Client: The target is phosphopantothenate--cysteine ligase from Streptococcaceae: MPMKILITSGGTTEAIDSVRAITNHSTGKLGKEIATTFLKNGHQVTLVTTKNAVKPTKHQNLTIHIVSDVASLKRKLEKLVPIHDVCIHSIAVSDYTPVYMTDISELKNTSNPETLLTKQNTESKISSQSEYQVLFLKKTPKIIQLIKKWNPSIILFGFKLLVDVSKDELIHVARVNLRKNHADYILANDLNHISKDKHKAYLVNQTEVYEANSKNEIAMLIYEKVTKDE

The starting minibinder is: GKLYLDEIQYLPNGSLKLKFVDDDDDDDNAVILILPVAKDEQSEVLDYAVSDDKILVIIEVKKGDKKSYKIFIFDHKGKKLKQFSIS

A model of the two together, with the target as the first chain:
Amino acid sequence: MPMKILITSGGTTEAIDSVRAITNHSTGKLGKEIATTFLKNGHQVTLVTTKNAVKPTKHQNLTIHIVSDVASLKRKLEKLVPIHDVCIHSIAVSDYTPVYMTDISELKNTSNPETLLTKQNTESKISSQSEYQVLFLKKTPKIIQLIKKWNPSIILFGFKLLVDVSKDELIHVARVNLRKNHADYILANDLNHISKDKHKAYLVNQTEVYEANSKNEIAMLIYEKVTKDE
Amino acid sequence: GKLYLDEIQYLPNGSLKLKFVDDDDDDDNAVILILPVAKDEQSEVLDYAVSDDKILVIIEVKKGDKKSYKIFIFDHKGKKLKQFSIS
């Protein structure tokens, strides 16, 4: 039976000013592989992604939405999540967004630094003469935690990337994230086990762990869990 | 507000369907553009520009190993005004 699959992919970009930004690096290759797998099997895919992320080949069941920062992602998903059956939330989301950038001298000369948190940069502001700049950041909303609030019945896959941890630690962290985000599954991987030809990952629910060793195997595993209703 | 590209869809004949919306987030004011592309060609939107009365879209078209580029110009009602190909 055809399902409506919502996939997020790529990485958000948070502007500092008109020319500079903080970007999460993500090619979107895994999201493309997952989308392709569902499309080949006759499902409808809505892909919410970023301008430069890789995308599936054209398909009449494919709809693509382009987002940039976490705010734009949140607005788009709030409209889309309620009308989909499955959300595969693989986009790399910035935890913080820039709010103000200034010379370290302004910080030193301010008696109450908290006043700087509400300031905004102007286009005409003179660049600092000192060697150091200060960038103030604010936490972004935790998008993954909003998904089940917008649609409690949606099947939710989250993703967790760690660096240089044991298999047992990776699974443990995945299960903490599963409960925190109310996800049905977390796909957990270690950056040190991802290369051009390999992508070791574990798909984790409350009680089970499934292994995959490539992007294709990950996509097939996710597809099986969505369609087989384990 | 200013129009921006919101959705990319593919028609059964292989053409692109692009939905442009106002940055005030009102779907009722969407502009729909149809960009002809052959069924056997792949396409990707490279960039677009919006002026007061026109929308310009640049796409990359691939057939096998061969790349080409197409430029389309539309009015703000979605009517195609011109198209160009660059190999």

Consultant: None of these binders has been made or tested; structures and outcomes alike are predictions.

Client: The first candidate carries D6L, I8V and K39R. Binder D6 has a backbone hydrogen bond to target H65 and a salt bridge with K76, I8 pairs backbones with target I64, and K39 grazes target K58. How would affinity compare?

Consultant: It is predicted to be far lower, with no reliable bound arrangement, so the starting design remains the current lead. Losing the salt bridge may matter, but the three mutations can't be separated.

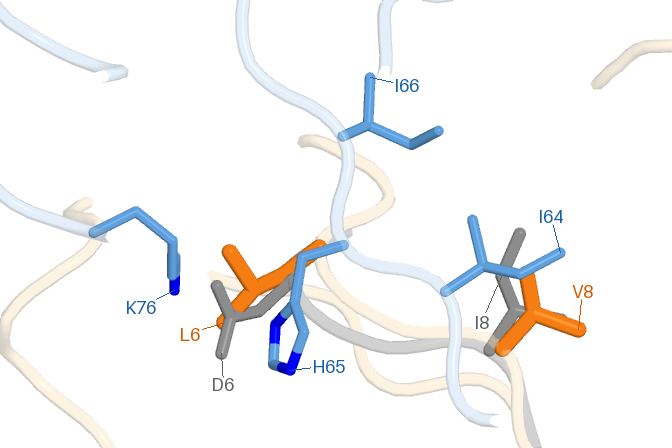
D6L and I8V near target I64, H65, I66 and K76, with old side chains gray, new ones orange and target residues blue. Only one of the repeated predictions is pictured each time, with dashes for its possible hydrogen bonds; the text follows the consensus of the predictions, so the two can differ.

Client: Binder Y10 rests against target K58, H59 and L62. Is Y10F tighter or looser?

Consultant: Neither; predicted affinity about matches the current lead, which stays. Phenylalanine keeps those contacts and adds target I64, so the hydroxyl seems dispensable.

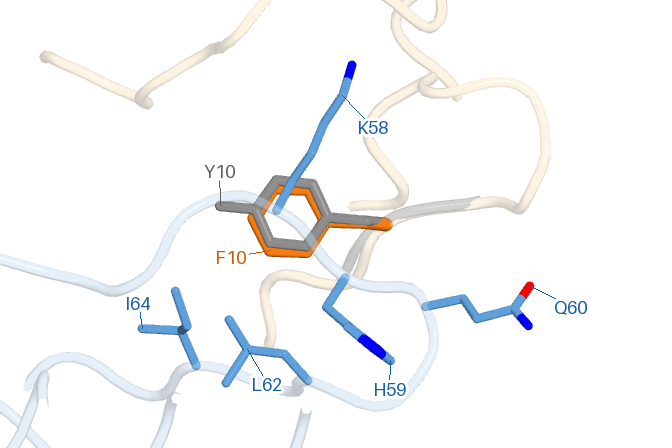
Y10F beside target K58, H59, L62 and I64.

Client: Now Y10F comes with S43A, whose serine sits in the binder's fourth strand without steady target contact. Does this candidate retain less affinity?

Consultant: No, it is predicted to hold more, and becomes the current lead. F10 again reaches target I64, while A43 just brushes target K58. Binder L5 now meets target I66, and D6 shifts its backbone bond from target H65 to I66; binder Q9 and Q42 lose hydrogen bonds. Since Y10F alone is neutral, S43A seems to make the difference, alone or with F10, perhaps by adjusting how the strands meet.

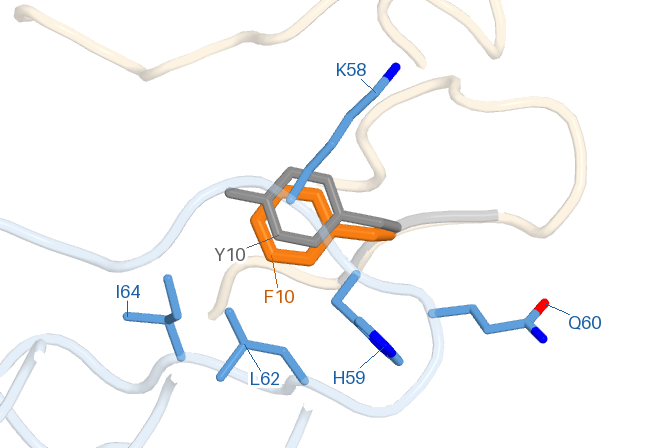
Y10F with target K58, H59, Q60, L62 and I64.

Client: Binder I8 pairs with target I64, Q9 lies against target T63, and loop residue P12 grazes target Q60. Briefly, what do I8F, Q9S and P12H do to binding?

Consultant: They impair it in the predictions. F8 packs against target I64 and I66, S9 still meets T63, and H12 hydrogen-bonds to Q60. But binder L5 and D6 lose their hold on target I66, so the added contacts may come at the cost of strand pairing.

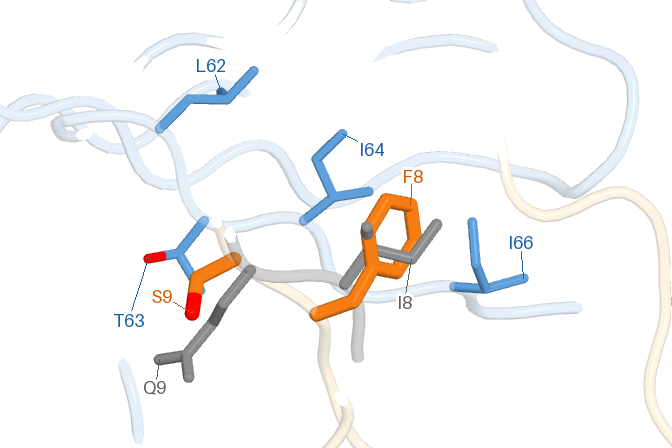
I8F and Q9S near target L62, T63, I64 and I66.

Client: Imagine the current lead with only F10S, removing the ring that touches target K58, H59, L62 and I64. How would affinity compare?

Consultant: Computed affinity is roughly unchanged, and F10 stays. Serine touches target H59 and hydrogen-bonds to its backbone, binder L16 and V37 settle against target K58, and Q9 bonds to target T63. These gains plausibly offset the missing ring.

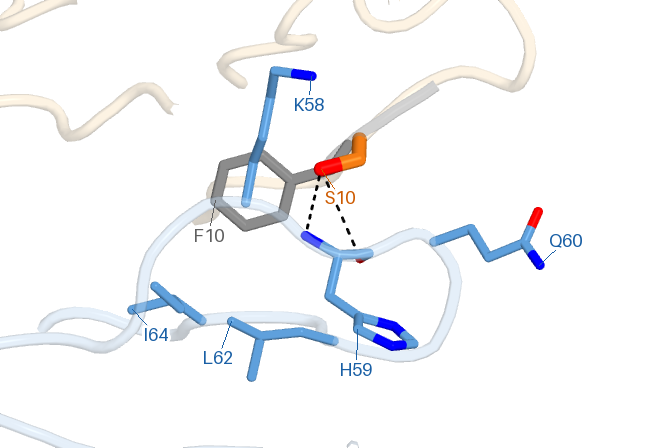
F10S beside target K58, H59, L62 and I64.

Client: Is I8K, at the first-strand residue paired with target I64, tighter or looser?

Consultant: Far looser, by prediction. K8 keeps the backbone bond and lies against I64, but binder L5 and D6 lose target I66, and F10 loses target H59. The same I66 losses accompany I8F, suggesting that isoleucine's branched, strand-favoring shape helps align this edge.

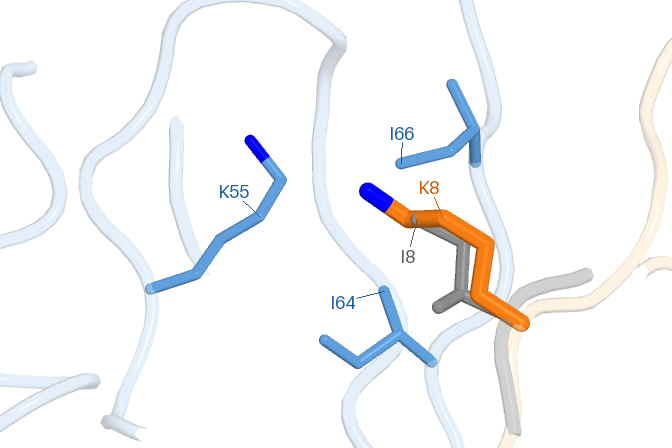
I8K near target K55, I64 and I66.

Client: Binder G14, in the second strand, and A38, in a loop, both make backbone hydrogen bonds to target K58. Does G14I with A38G retain less affinity?

Consultant: Yes, it is expected to retain far less. I14 has no stable contact and G38 only skims K58. New contacts elsewhere, including a salt bridge from binder D25 to target K79, apparently can't replace those bonds. Either mutation could be responsible.

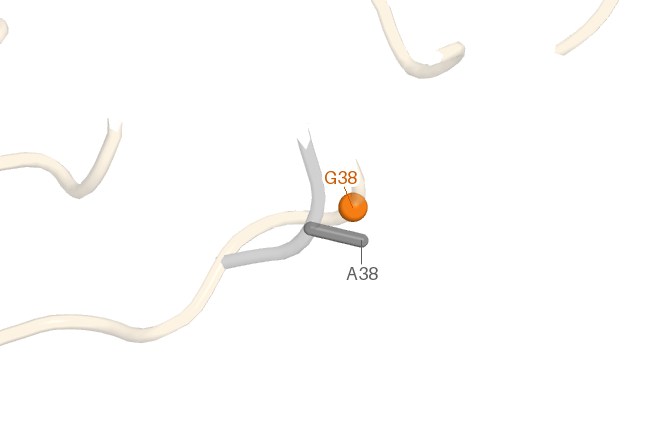
A38G, with no target residue close enough to be drawn.

Client: Next are F10L, P12H and V37D. Binder F10 covers target K58, H59, L62 and I64, while P12 grazes target Q60 and V37 grazes target K58. Their effect on binding?

Consultant: They are predicted to impair it greatly. L10 touches target K58, H59 and Q60 but not L62 or I64, H12 bonds to Q60, and D37 has no lasting contact. Binder G14 also loses its bond to target K58, which may contribute.

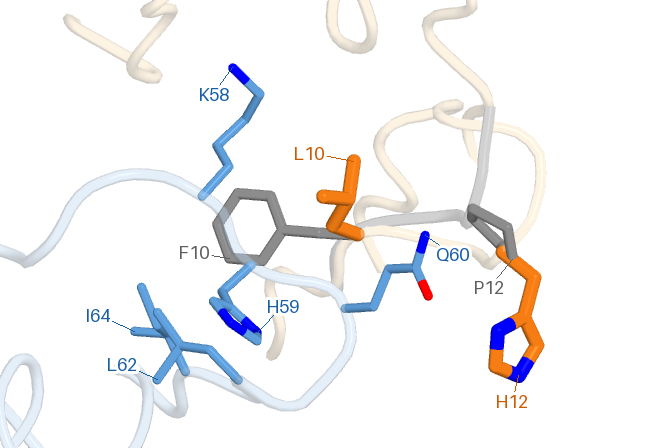
F10L and P12H near target K58, H59, Q60, L62 and I64.

Client: Imagine D6Y with E7V. Binder D6 pairs with target I66 and forms the salt bridge to K76, while E7 rests on target T63 and H65. How would affinity compare?

Consultant: Modelled affinity is far lower, and no convincing complex emerges. Tyrosine can't supply aspartate's negative charge, a plausible cause, though E7V may share the blame.

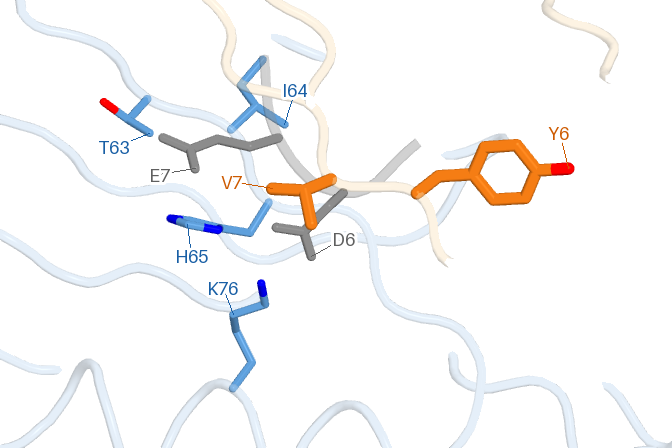
D6Y and E7V laid onto the earlier design's pose, near target T63, I64, H65 and K76.

Client: And E7I alone, replacing that glutamate against target T63 and H65: tighter or looser?

Consultant: Tighter in the predictions, so it joins the current lead. I7 packs against H65 alone. Isoleucine favors strands and offers the histidine ring a nonpolar surface, either of which could explain the gain.

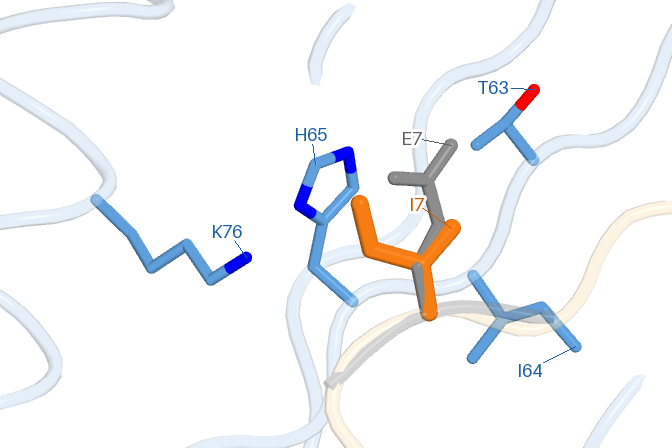
E7I beside target T63, I64, H65 and K76.

Client: Binder L5 touches target I66, while E44 and Y48, in the fourth strand, have no steady contact. Does a candidate with L5A, E44R and Y48W retain less affinity?

Consultant: No, it is computed to hold more, and all three carry forward. A5 still touches I66, and R44 skims target K55, P56 and T57. W48 makes a backbone hydrogen bond to target K51 and lies against K51, K55 and I66. Binder A43 gains a backbone pairing with target K58, while Q9 eases off target T63. Tryptophan's broad ring suits lysine's hydrocarbon stem and isoleucine, making it a likely contributor, but no candidate isolates it.

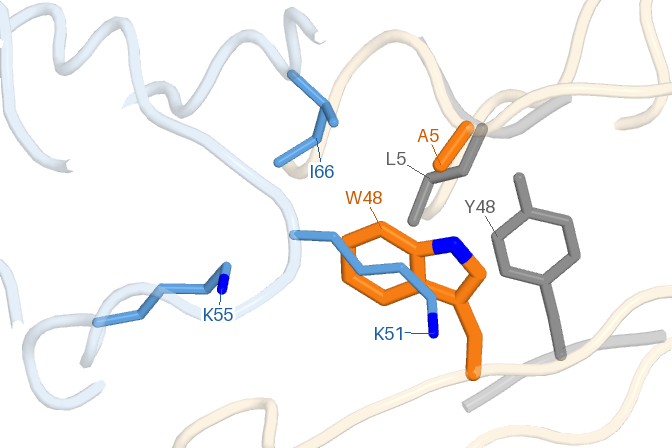
Y48W and L5A near target K51, K55 and I66.

Client: Binder A5 sits on target I66, and F10 on target K58, H59, L62 and I64. Briefly, A5M with F10I?

Consultant: That pair impairs predicted binding. M5 keeps I66, but I10 reaches only K58 and H59, and gains by binder L11, L16 and V37 don't rescue it. Since serine is tolerated at position 10, ring loss alone is a poor explanation; isoleucine's branching or methionine's length may fit badly.

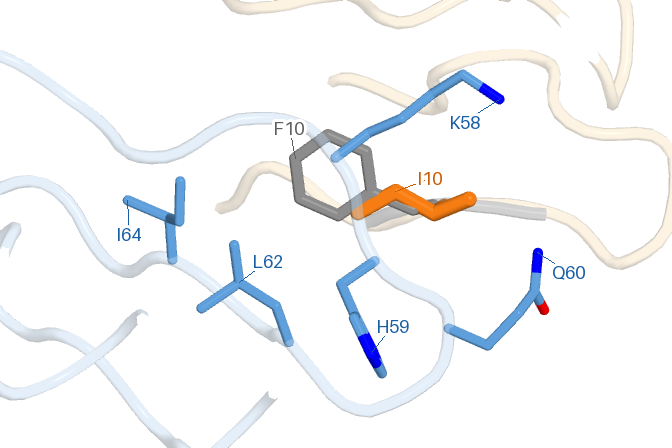
F10I beside target K58, H59, L62 and I64.

Client: Imagine D6S, Q42E and W48F together. Binder D6 holds target I66 and K76, Q42 touches target T57, and W48 spans target K51, K55 and I66. How would affinity compare?

Consultant: It is expected to be far lower, with no dependable placement on the target. Again the aspartate facing K76 is gone, though the smaller ring or the new charge at 42 could also hurt.

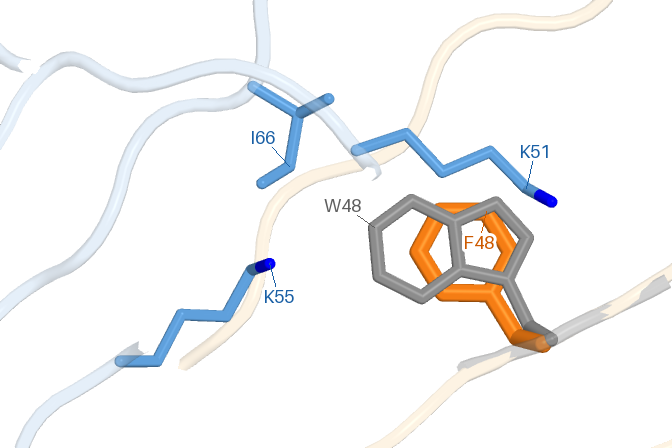
W48F laid onto the earlier design's pose, near target K51, K55 and I66.

Client: Binder G14 bonds through its backbone to target K58. Is G14S tighter or looser?

Consultant: Far looser by prediction, and the binder finds no trustworthy docking position. Even a small side chain seems too much, perhaps because space is tight or the backbone needs a shape that glycine adopts most easily.

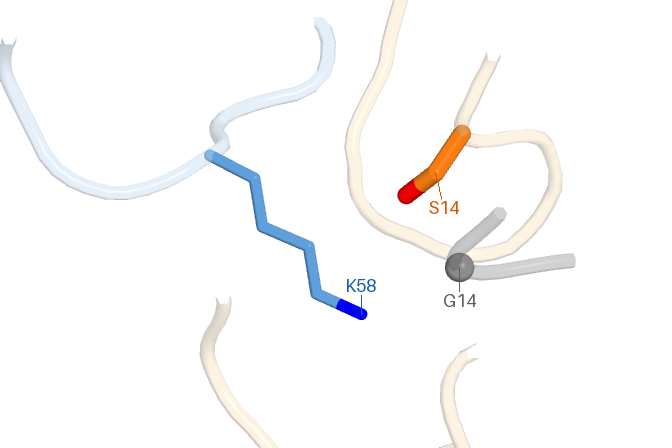
G14S laid onto the earlier design's pose, beside target K58.

Client: Binder Q9 now only brushes target L62 and T63. Does Q9K retain less affinity?

Consultant: No, it retains about the same computed affinity, and Q9 stays. Lysine rests against T63, but that contact seems to add little.

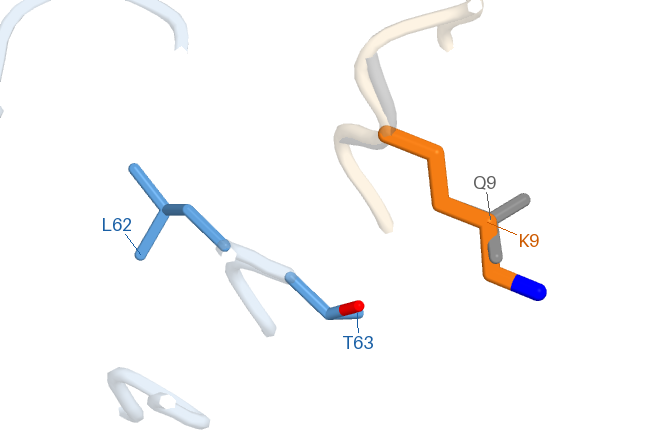
Q9K near target L62 and T63.

Client: Briefly, what does G14W do, at the glycine bonded to target K58?

Consultant: It sharply impairs predicted binding, leaving no credible bound structure. That fits the serine and isoleucine candidates: this position probably can't accommodate a side chain.

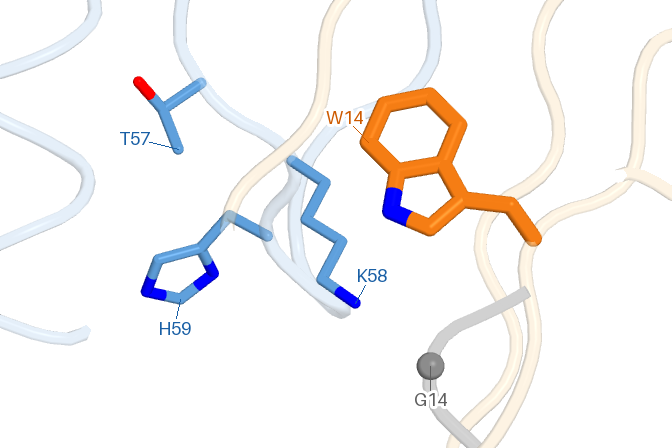
G14W laid onto the earlier design's pose, near target T57, K58 and H59.

Client: Imagine F10D, A38D and V45Q. Binder F10 covers target K58, H59, L62 and I64, A38 bonds to K58, and V45 grazes target K55. How would affinity compare?

Consultant: Predicted affinity is far lower, with no complex reliable enough for contacts to explain why. Nearby target lysines apparently don't guarantee that acidic residues help; burying a charge may cost more than it returns.

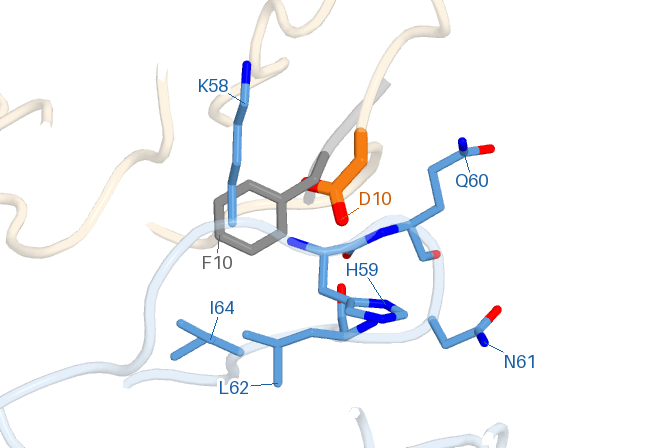
F10D laid onto the earlier design's pose, near target K58, H59, Q60, N61, L62 and I64.

Client: Which design comes out best overall?

Consultant: The current lead, carrying L5A, E7I, Y10F, S43A, E44R and Y48W, is predicted to bind far better than the start, with a confidently modelled interface. Its sequence is: GKLYADIIQFLPNGSLKLKFVDDDDDDDNAVILILPVAKDEQARVLDWAVSDDKILVIIEVKKGDKKSYKIFIFDHKGKKLKQFSIS

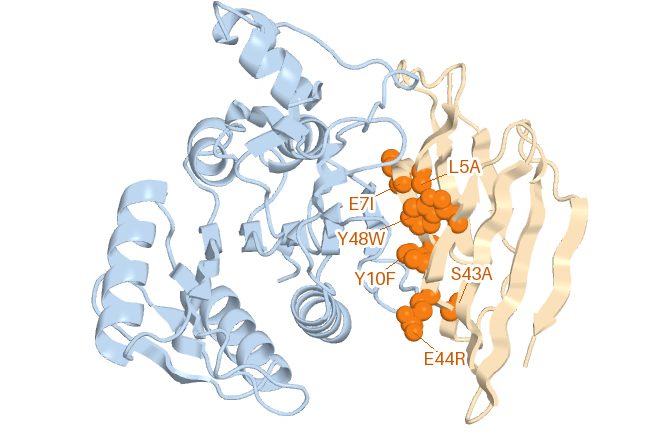
The whole final complex, with the target pale blue, the binder pale orange and side chains that differ from the start as orange spheres.

Client: So what does this target want from a binder?

Consultant: The predictions favor a first strand that pairs backbones with target I64 and I66. On the binder, that means aspartate at 6 facing target K76, isoleucine at 7 against target H65, and isoleucine at 8. Alanine suffices at 5, and 9 accepts glutamine or lysine. Position 10 suits an aromatic ring, though serine does about as well.

They also favor surrounding target K58 with backbone hydrogen bonds from binder G14, A38, E41 and A43. Along the fourth strand, Q42 meets target T57, D47 forms a salt bridge with target K51, and a large aromatic at 48 covers target K51, K55 and I66.

The clearest things to avoid in the binder are a side chain at 14 and lysine at 8. Replacing D6, shrinking W48, or putting leucine, isoleucine or aspartate at 10 also accompanies weaker predicted binding, but only alongside other mutations, so those cautions are less certain.